Q: The target is a bacteriophage protein from Sodalis, possibly one domain of it: MEFELKGKQYRTSALGVFDQLKVSRKLLPVIADMLGELKNGETSLLDALPKIAQTIAALKDEDCDAILFPCLAVARRKQGNHWTPVFDPSSDTLMFDDLELMDVLHIVANVVGESLGNFFHDLPGSVTAAPSPL

The starting design is a 78-residue minibinder: DDDDDESEEERRRRRKARLRILEKFRKHRAKFLLILILLIISNMIHRAQGNGPSFGANIAYKLYRIAYKLFDEMLKHA

The predicted pose of the binder on its target:
């Protein structure tokens, strides 16, 4: 999958199956809670965010790294005619010094959305379906 | 180590970038994970809807706006 951030081109692939399992075990419960609130409306979700944040705060730093690093490892930035890795998993380092935290979050969100989107086959129907009397 | 200032400068630059991101993430991990999950849900809805305007695309856009608003508020208090 290709996308652009701040004039730079990125390409990501889906996580491997074991990384999908590891990431989903940490994220799916929270995603499910937020989707449940969203079904009751945007205001319901906004009102629930502080409580959901408390649940998220129980995650440890190593849990956060276990989400971020595998996702960054499947991302590349275009440099001329080449796709250069964003992240080196052998040293846990970013390969570009102009990446800000929101850029990292966008890249990770793209990887997770591609990798875990199939876990929520009913997502468009249950959240996005407008009522139709006809 | 026959790499001169360029290699050491590059290693130092990468280390600084990693430390800045990790410090901010760890200091505010609950807020950043919340922002991340909002972006994930927005991305999932958008992928399911395709590129046209739709009810789902409007929801995805609103979630994207919420994520950026929370991030901006966090920067004001950092």
């Amino acid at each position: 999958m290709e996308f652009e951030l701040k004039g730079k081109q990125y390409r990501t692939s889906a996580l491997g199956v074991f990384d999908q399992l590891k990431v989903s075990r940490k994220l799916l419960p929270v995603i499910a809670d937020m989707l449940g609130e969203l079904k009751n409306g945007e205001t319901s979700l906004l009102d629930a965010l502080p409580k959901i944040a408390q649940t998220i705060a129980a995650l440890k730093d190593e849990d956060c790294d276990a989400i971020l690093f595998p996702c960054l490892a499947v991302a590349r930035r275009k440099q001329g005619n080449h796709w250069t890795p964003v992240f080196d998993p052998s040293s846990d380092t970013l390969m570009f010094d102009d990446l800000e935290l929101m850029d990292v979050l966008h890249i990770v969100a793209n990887v997770v959305g591609e990798s875990l989107g199939n876990f929520f086959h009913d997502l468009p129907g249950s959240v996005t379906a407008a009522p139709s009397p006809l | 180590d026959d790499d001169d200032d360029e290699s050491e400068e590059e290693r130092r630059r990468r280390r600084k970038a990693r430390l800045r991101i990790l410090e901010k993430f760890r200091k505010h991990r609950a807020k950043f994970l919340l922002i991340l999950i909002l972006l994930i849900i927005s991305n999932m809805i958008h992928r399911a809807q395709g590129n046209g305007p739709s009810f789902g695309a409007n929801i995805a856009y609103k979630l994207y706006r919420i994520a950026y608003k929370l991030f901006d508020e966090m920067l004001k208090h950092a």

What is the site like?

A: It is largely helical and hydrophobic. Binder helix 3 lies along target M34, I56, L105 and A109, helix 2 reaches target F69 and L94, and helix 4 meets target L38 and M102. Structures and outcomes here are computed: a structure prediction decides each verdict, not an assay. Each candidate makes substitutions in the incumbent, the best binder so far.

Q: How does binding shift, if at all, with R14->E and L36->R?

A: Predicted binding falls sharply, and no reliable pose emerges. Binder R14 lay against target L94 and M95, and binder L36 against target L105, V108 and A109. Burying arginine in that nonpolar patch is a likely cost, though the charge reversal at 14 may contribute.

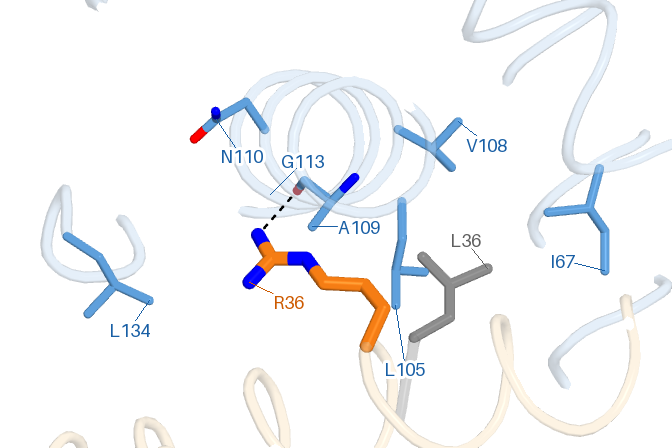
L36->R near target L105, V108 and A109, with the old side chain gray, the new one orange and target residues blue. In every panel, a dashed line is a polar contact in that particular model; only those that persist from model to model count as bonds in the text.

Q: How is the favourability of binding affected by I21->P and K24->I?

A: It goes up in the model, and this becomes the incumbent. In helix 2, proline keeps isoleucine's contact with target L94 and adds E100 and L101. I24 settles against target L101, which lysine only grazed. Better nonpolar cover of that leucine may explain the pair's gain.

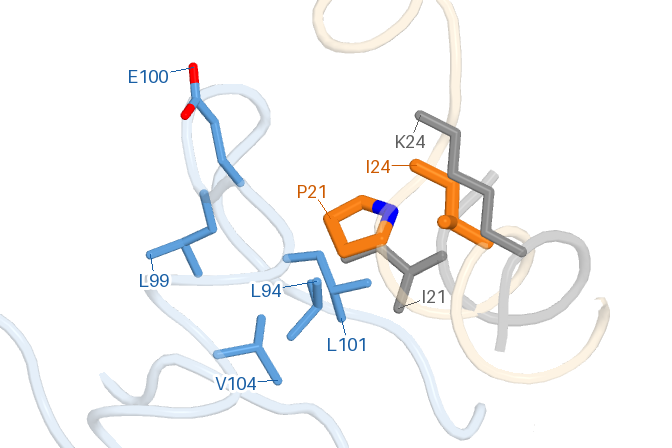
I21->P and K24->I beside target L94, E100 and L101.

Q: If A30->K, L33->I and N43->H were the only differences from the incumbent, would binding remain the same?

A: Yes, roughly, by prediction, so the incumbent stays. Along helix 3, K30 hydrogen-bonds to the backbone of target A57 and L59, I33 trades target I56 for C64 and I67, and H43 hydrogen-bonds to target E114. Contacts lost by binder F25 and L34 may offset these.

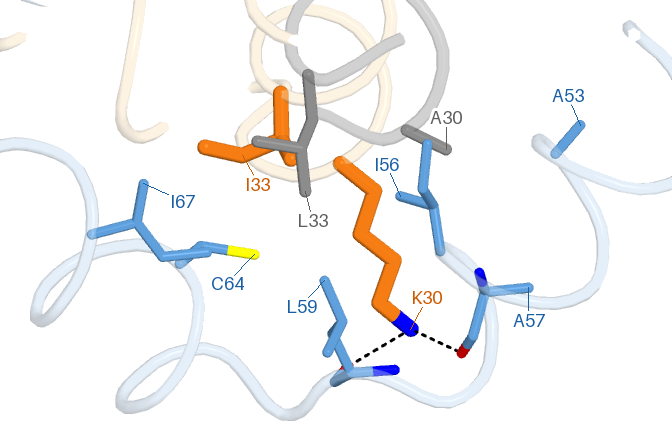
L33->I and A30->K near target I56, A57, C64 and I67.

Q: Does binding shift with I37->V and N43->R?

A: No appreciable shift is predicted, and neither is kept. The smaller V37 still meets target V30 and M34, exchanging L27 for I31. R43 reaches target M1 and hydrogen-bonds to N110, which asparagine only brushed, without evident benefit.

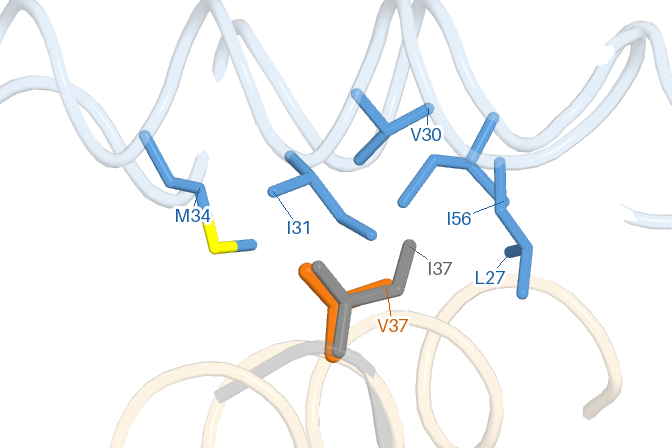
I37->V among target L27, V30, I31 and M34.

Q: What do L33->Q and I45->T do to the favourability of binding?

A: It is essentially unaffected in the model, so the incumbent stands. Glutamine touches target I56 as leucine did, and neither residue at 45 has a steady partner, so little appears to be lost.

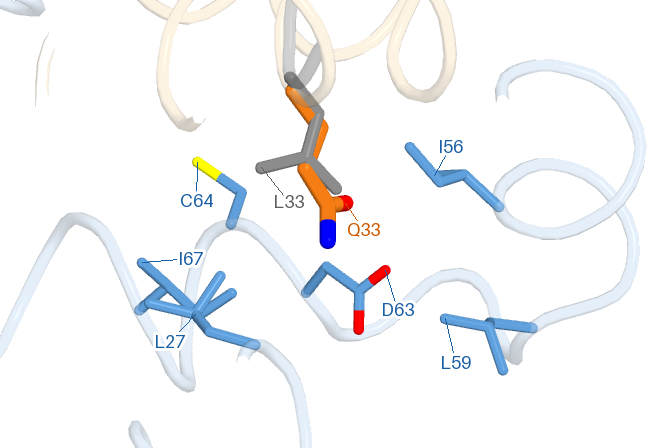
L33->Q beside target I56.

Q: With L22->A, L36->H and F55->L, would binding stay the same?

A: No, it is predicted to drop steeply, leaving no trustworthy pose. Binder L22 covered target F69 and L94, whereas F55 only skimmed target S126. Position 36 again receives a polar side chain facing a hydrophobic patch, a plausible cause, although shortening L22 could also matter.

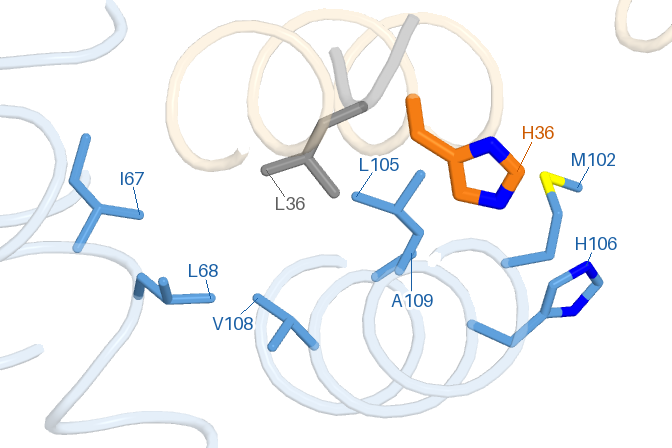
L36->H near target L105, V108 and A109.

Q: Which way, if any, does binding move with L33->Y and M44->Q?

A: Downward, by prediction. Tyrosine extends beyond target I56 to L27, L59 and I67, while Q44 keeps target F120 but exchanges L116 for G113. The ring may crowd its pocket, or the amide may suit that greasy surface less than methionine does.

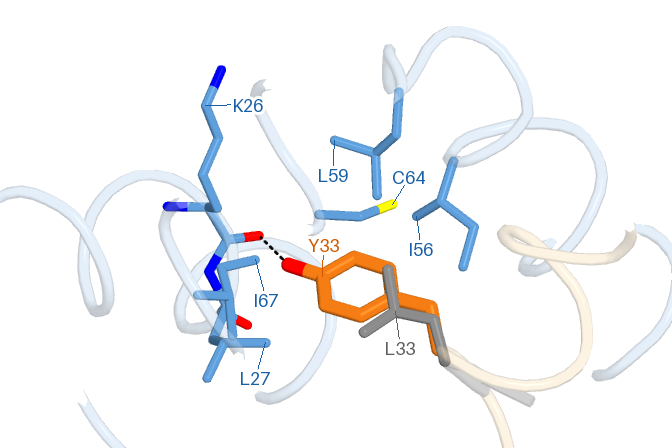
L33->Y among target L27, I56, L59 and I67.

Q: How does favourability respond to P21->E and F71->R?

A: Its computed value goes down. E21 gives up proline's contacts and puts a negative charge near target E100. In helix 4, F71 covered target L101, M102 and L105, but arginine retains only M102. Both repulsion and lost hydrophobic contact are plausible costs.

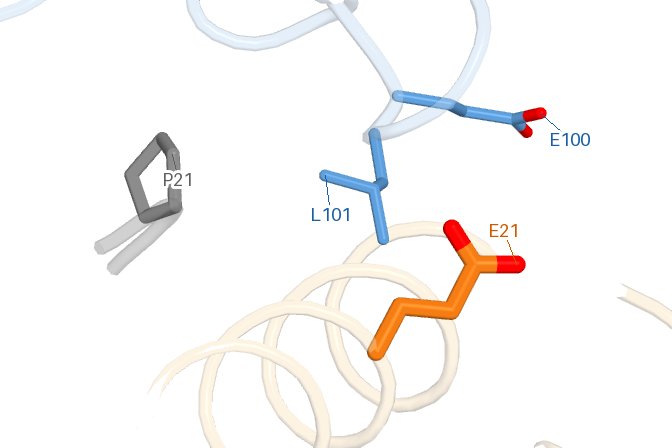
P21->E near target E100 and L101, with the old binder laid onto the new pose.

Q: Would binding be unchanged by F25->Y, Y68->N and F71->W?

A: No, it is expected to decrease. Y25 gains hydrogen bonds to target C64 and D65 but loses L105. N68 forfeits tyrosine's contact with target M102 and its hydrogen bond to H106. W71 leaves phenylalanine's patch and just grazes target A53. The pose also moves, so blame is hard to assign.

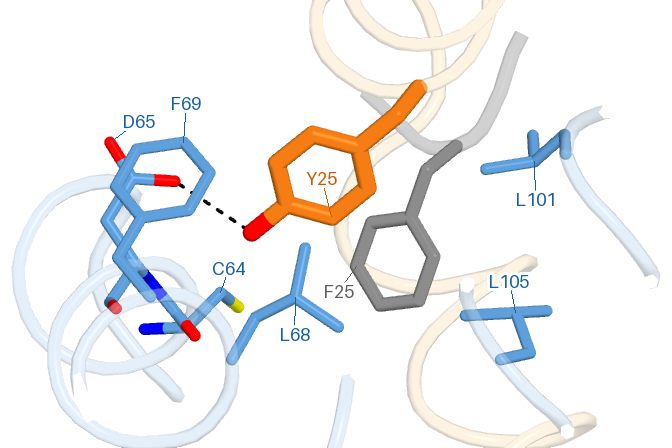
F25->Y near target C64, D65, L68 and F69.

Q: Is there a shift with A48->G and Y64->V?

A: Hardly any is predicted, and the incumbent remains. Binder A48, in helix 3, had no steady partner, and Y64, in helix 4, only brushed target H106. Their replacements make no lasting contact, so both positions seem peripheral.

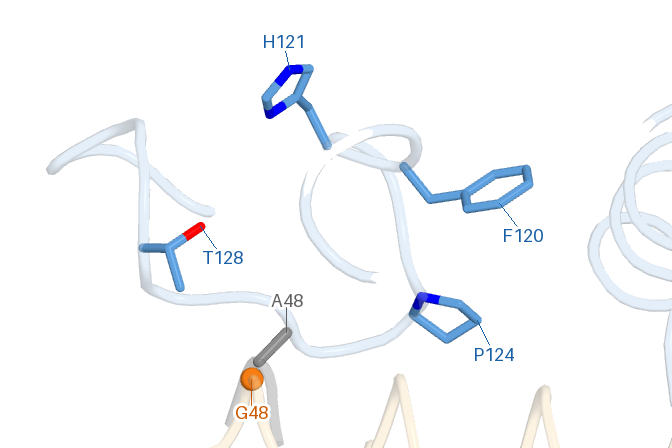
A48->G near target F120, H121 and P124.

Q: How favourable is binding after Q49->M, I66->A and F71->M?

A: Less favourable, in the model. Loop position 49 makes no steady contact either way. A66 loses isoleucine's hold on target E42 and L46, and M71 keeps target L101 and M102 but not L105. Thinner packing from helix 4 probably accounts for the decline.

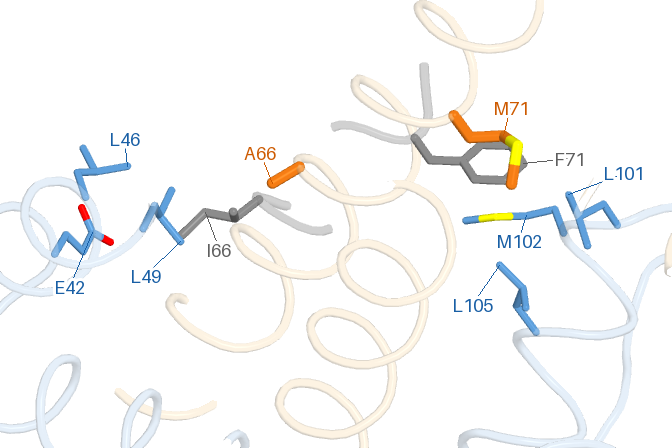
F71->M and I66->A near target E42, L46, L101, M102 and L105.

Q: Would L33->Q, Y64->E and L70->H leave binding as it is?

A: No, predicted binding weakens, and the contacts do not show why. Q33 still meets target I56, while E64 and H70 skim target H106 and L49, like their predecessors. Q33 was tolerated earlier, which casts suspicion on the other two.

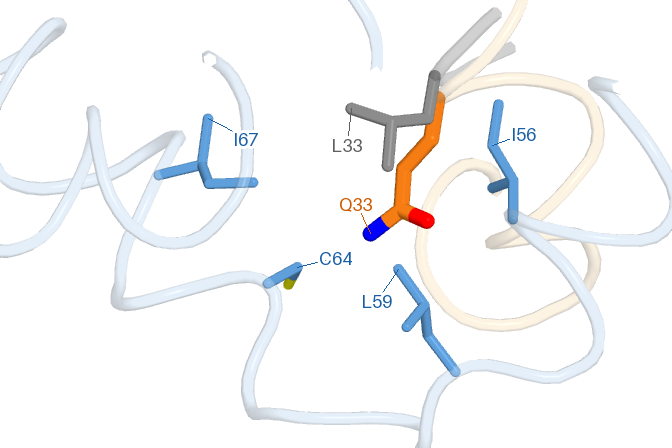
L33->Q near target I56, L59, C64 and I67.

Q: How does binding shift with F32->V, L33->I and I40->V?

A: It shifts upward in the prediction, making this the incumbent. V32 adds target L105 to L101, I33 adds target C64 and I67 to I56, and V40 keeps target A109 and V112. Compact branched side chains may seat helix 3 more snugly. I33 brought no net gain in an earlier combination, so the credit belongs to the set.

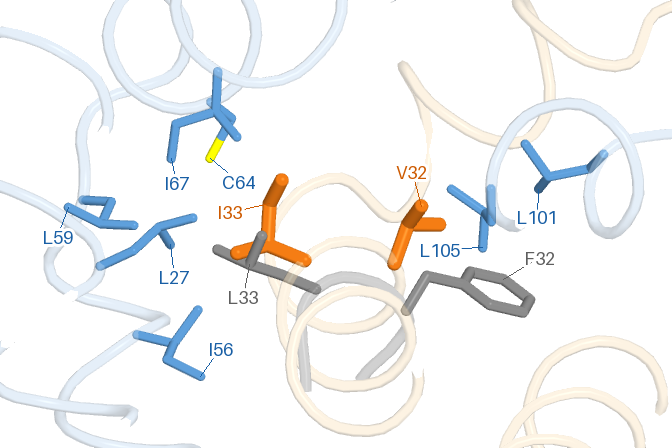
L33->I and F32->V near target I56, C64, I67, L101 and L105.

Q: What happens to favourability with R26->E and Q49->Y?

A: The model finds it about the same, so neither is retained. E26 loses arginine's hydrogen bond to the backbone of target D92, and Y49 loses glutamine's faint touch on target P124 and G125. Both contacts appear dispensable.

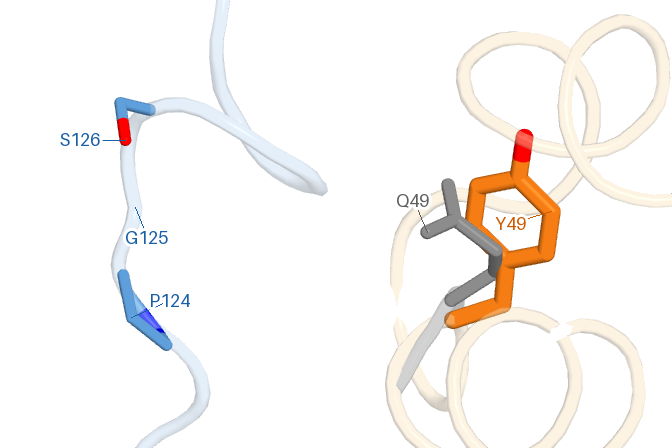
Q49->Y near target P124, G125 and S126.

Q: If I35->K, L39->H and V40->M were the only changes, would binding hold steady?

A: No, a large decrease is predicted, with no dependable pose. Binder I35 and L39 both covered target M102 and L105, where charged or polar groups are probably unwelcome. Methionine may also be too long for the space by target A109 and V112.

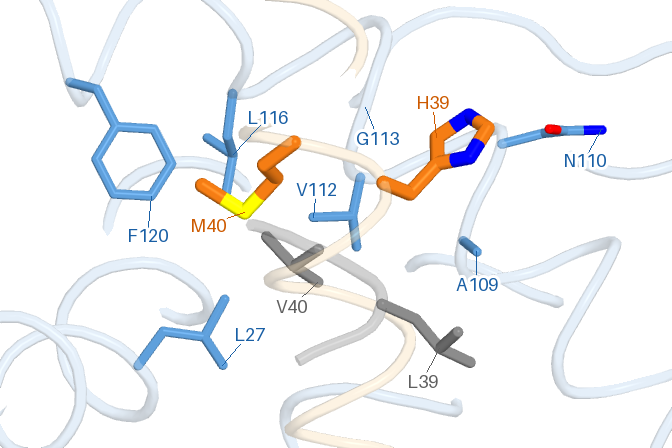
V40->M and L39->H near target A109, N110 and V112.

Q: Where does binding go with F25->V, L38->F and I59->G?

A: Down, by prediction. Binder F25 spanned target C64, D65, L68 and F69, but valine reaches only L68. G59 loses isoleucine's contacts with target L38 and P124. Binder F38 adds target L49 to M34, apparently too little to compensate.

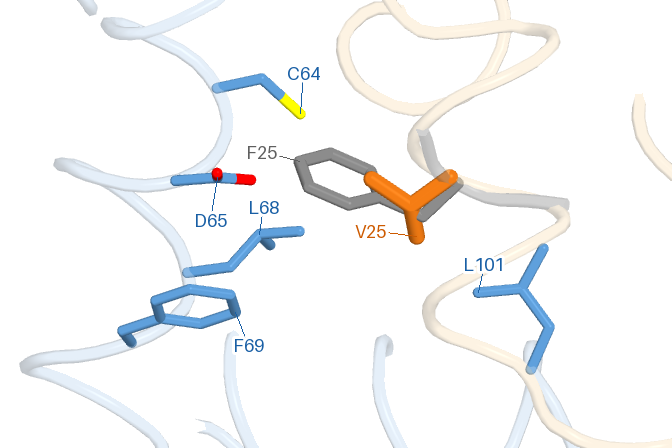
F25->V near target C64, D65, L68 and F69.

Q: Which design is best overall?

A: The one carrying I21->P, K24->I, F32->V, L33->I and I40->V, predicted to bind far better than the start, with a confidently modelled interface: DDDDDESEEERRRRRKARLRPLEIFRKHRAKVILILILLVISNMIHRAQGNGPSFGANIAYKLYRIAYKLFDEMLKHA

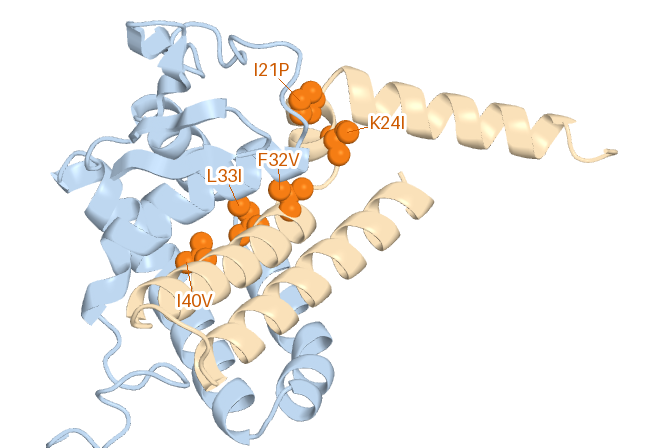
The whole final complex, with the target pale blue, the binder pale orange and side chains that differ from the start as orange spheres.

Q: What does this target want from a binder?

A: The predictions favor a hydrophobic helix 3, with I35, L36 and L39 against target L105 and its neighbours, and compact branched residues at 32, 33 and 40. In helix 2, they favor P21 and I24 over target L101, with L22 and F25 by target F69. In helix 4, they favor bulky I59, I66, Y68 and F71. Binder positions 26, 43, 45, 48 and 49 look more permissive.

Since substitutions came in groups, these preferences are inferences. They argue against charged or polar residues at 35, 36 and 39, an acid at 21 beside target E100, and replacing F25 or F71. Extra hydrogen bonds bring no evident predicted gain here, so preserving the nonpolar fit comes first.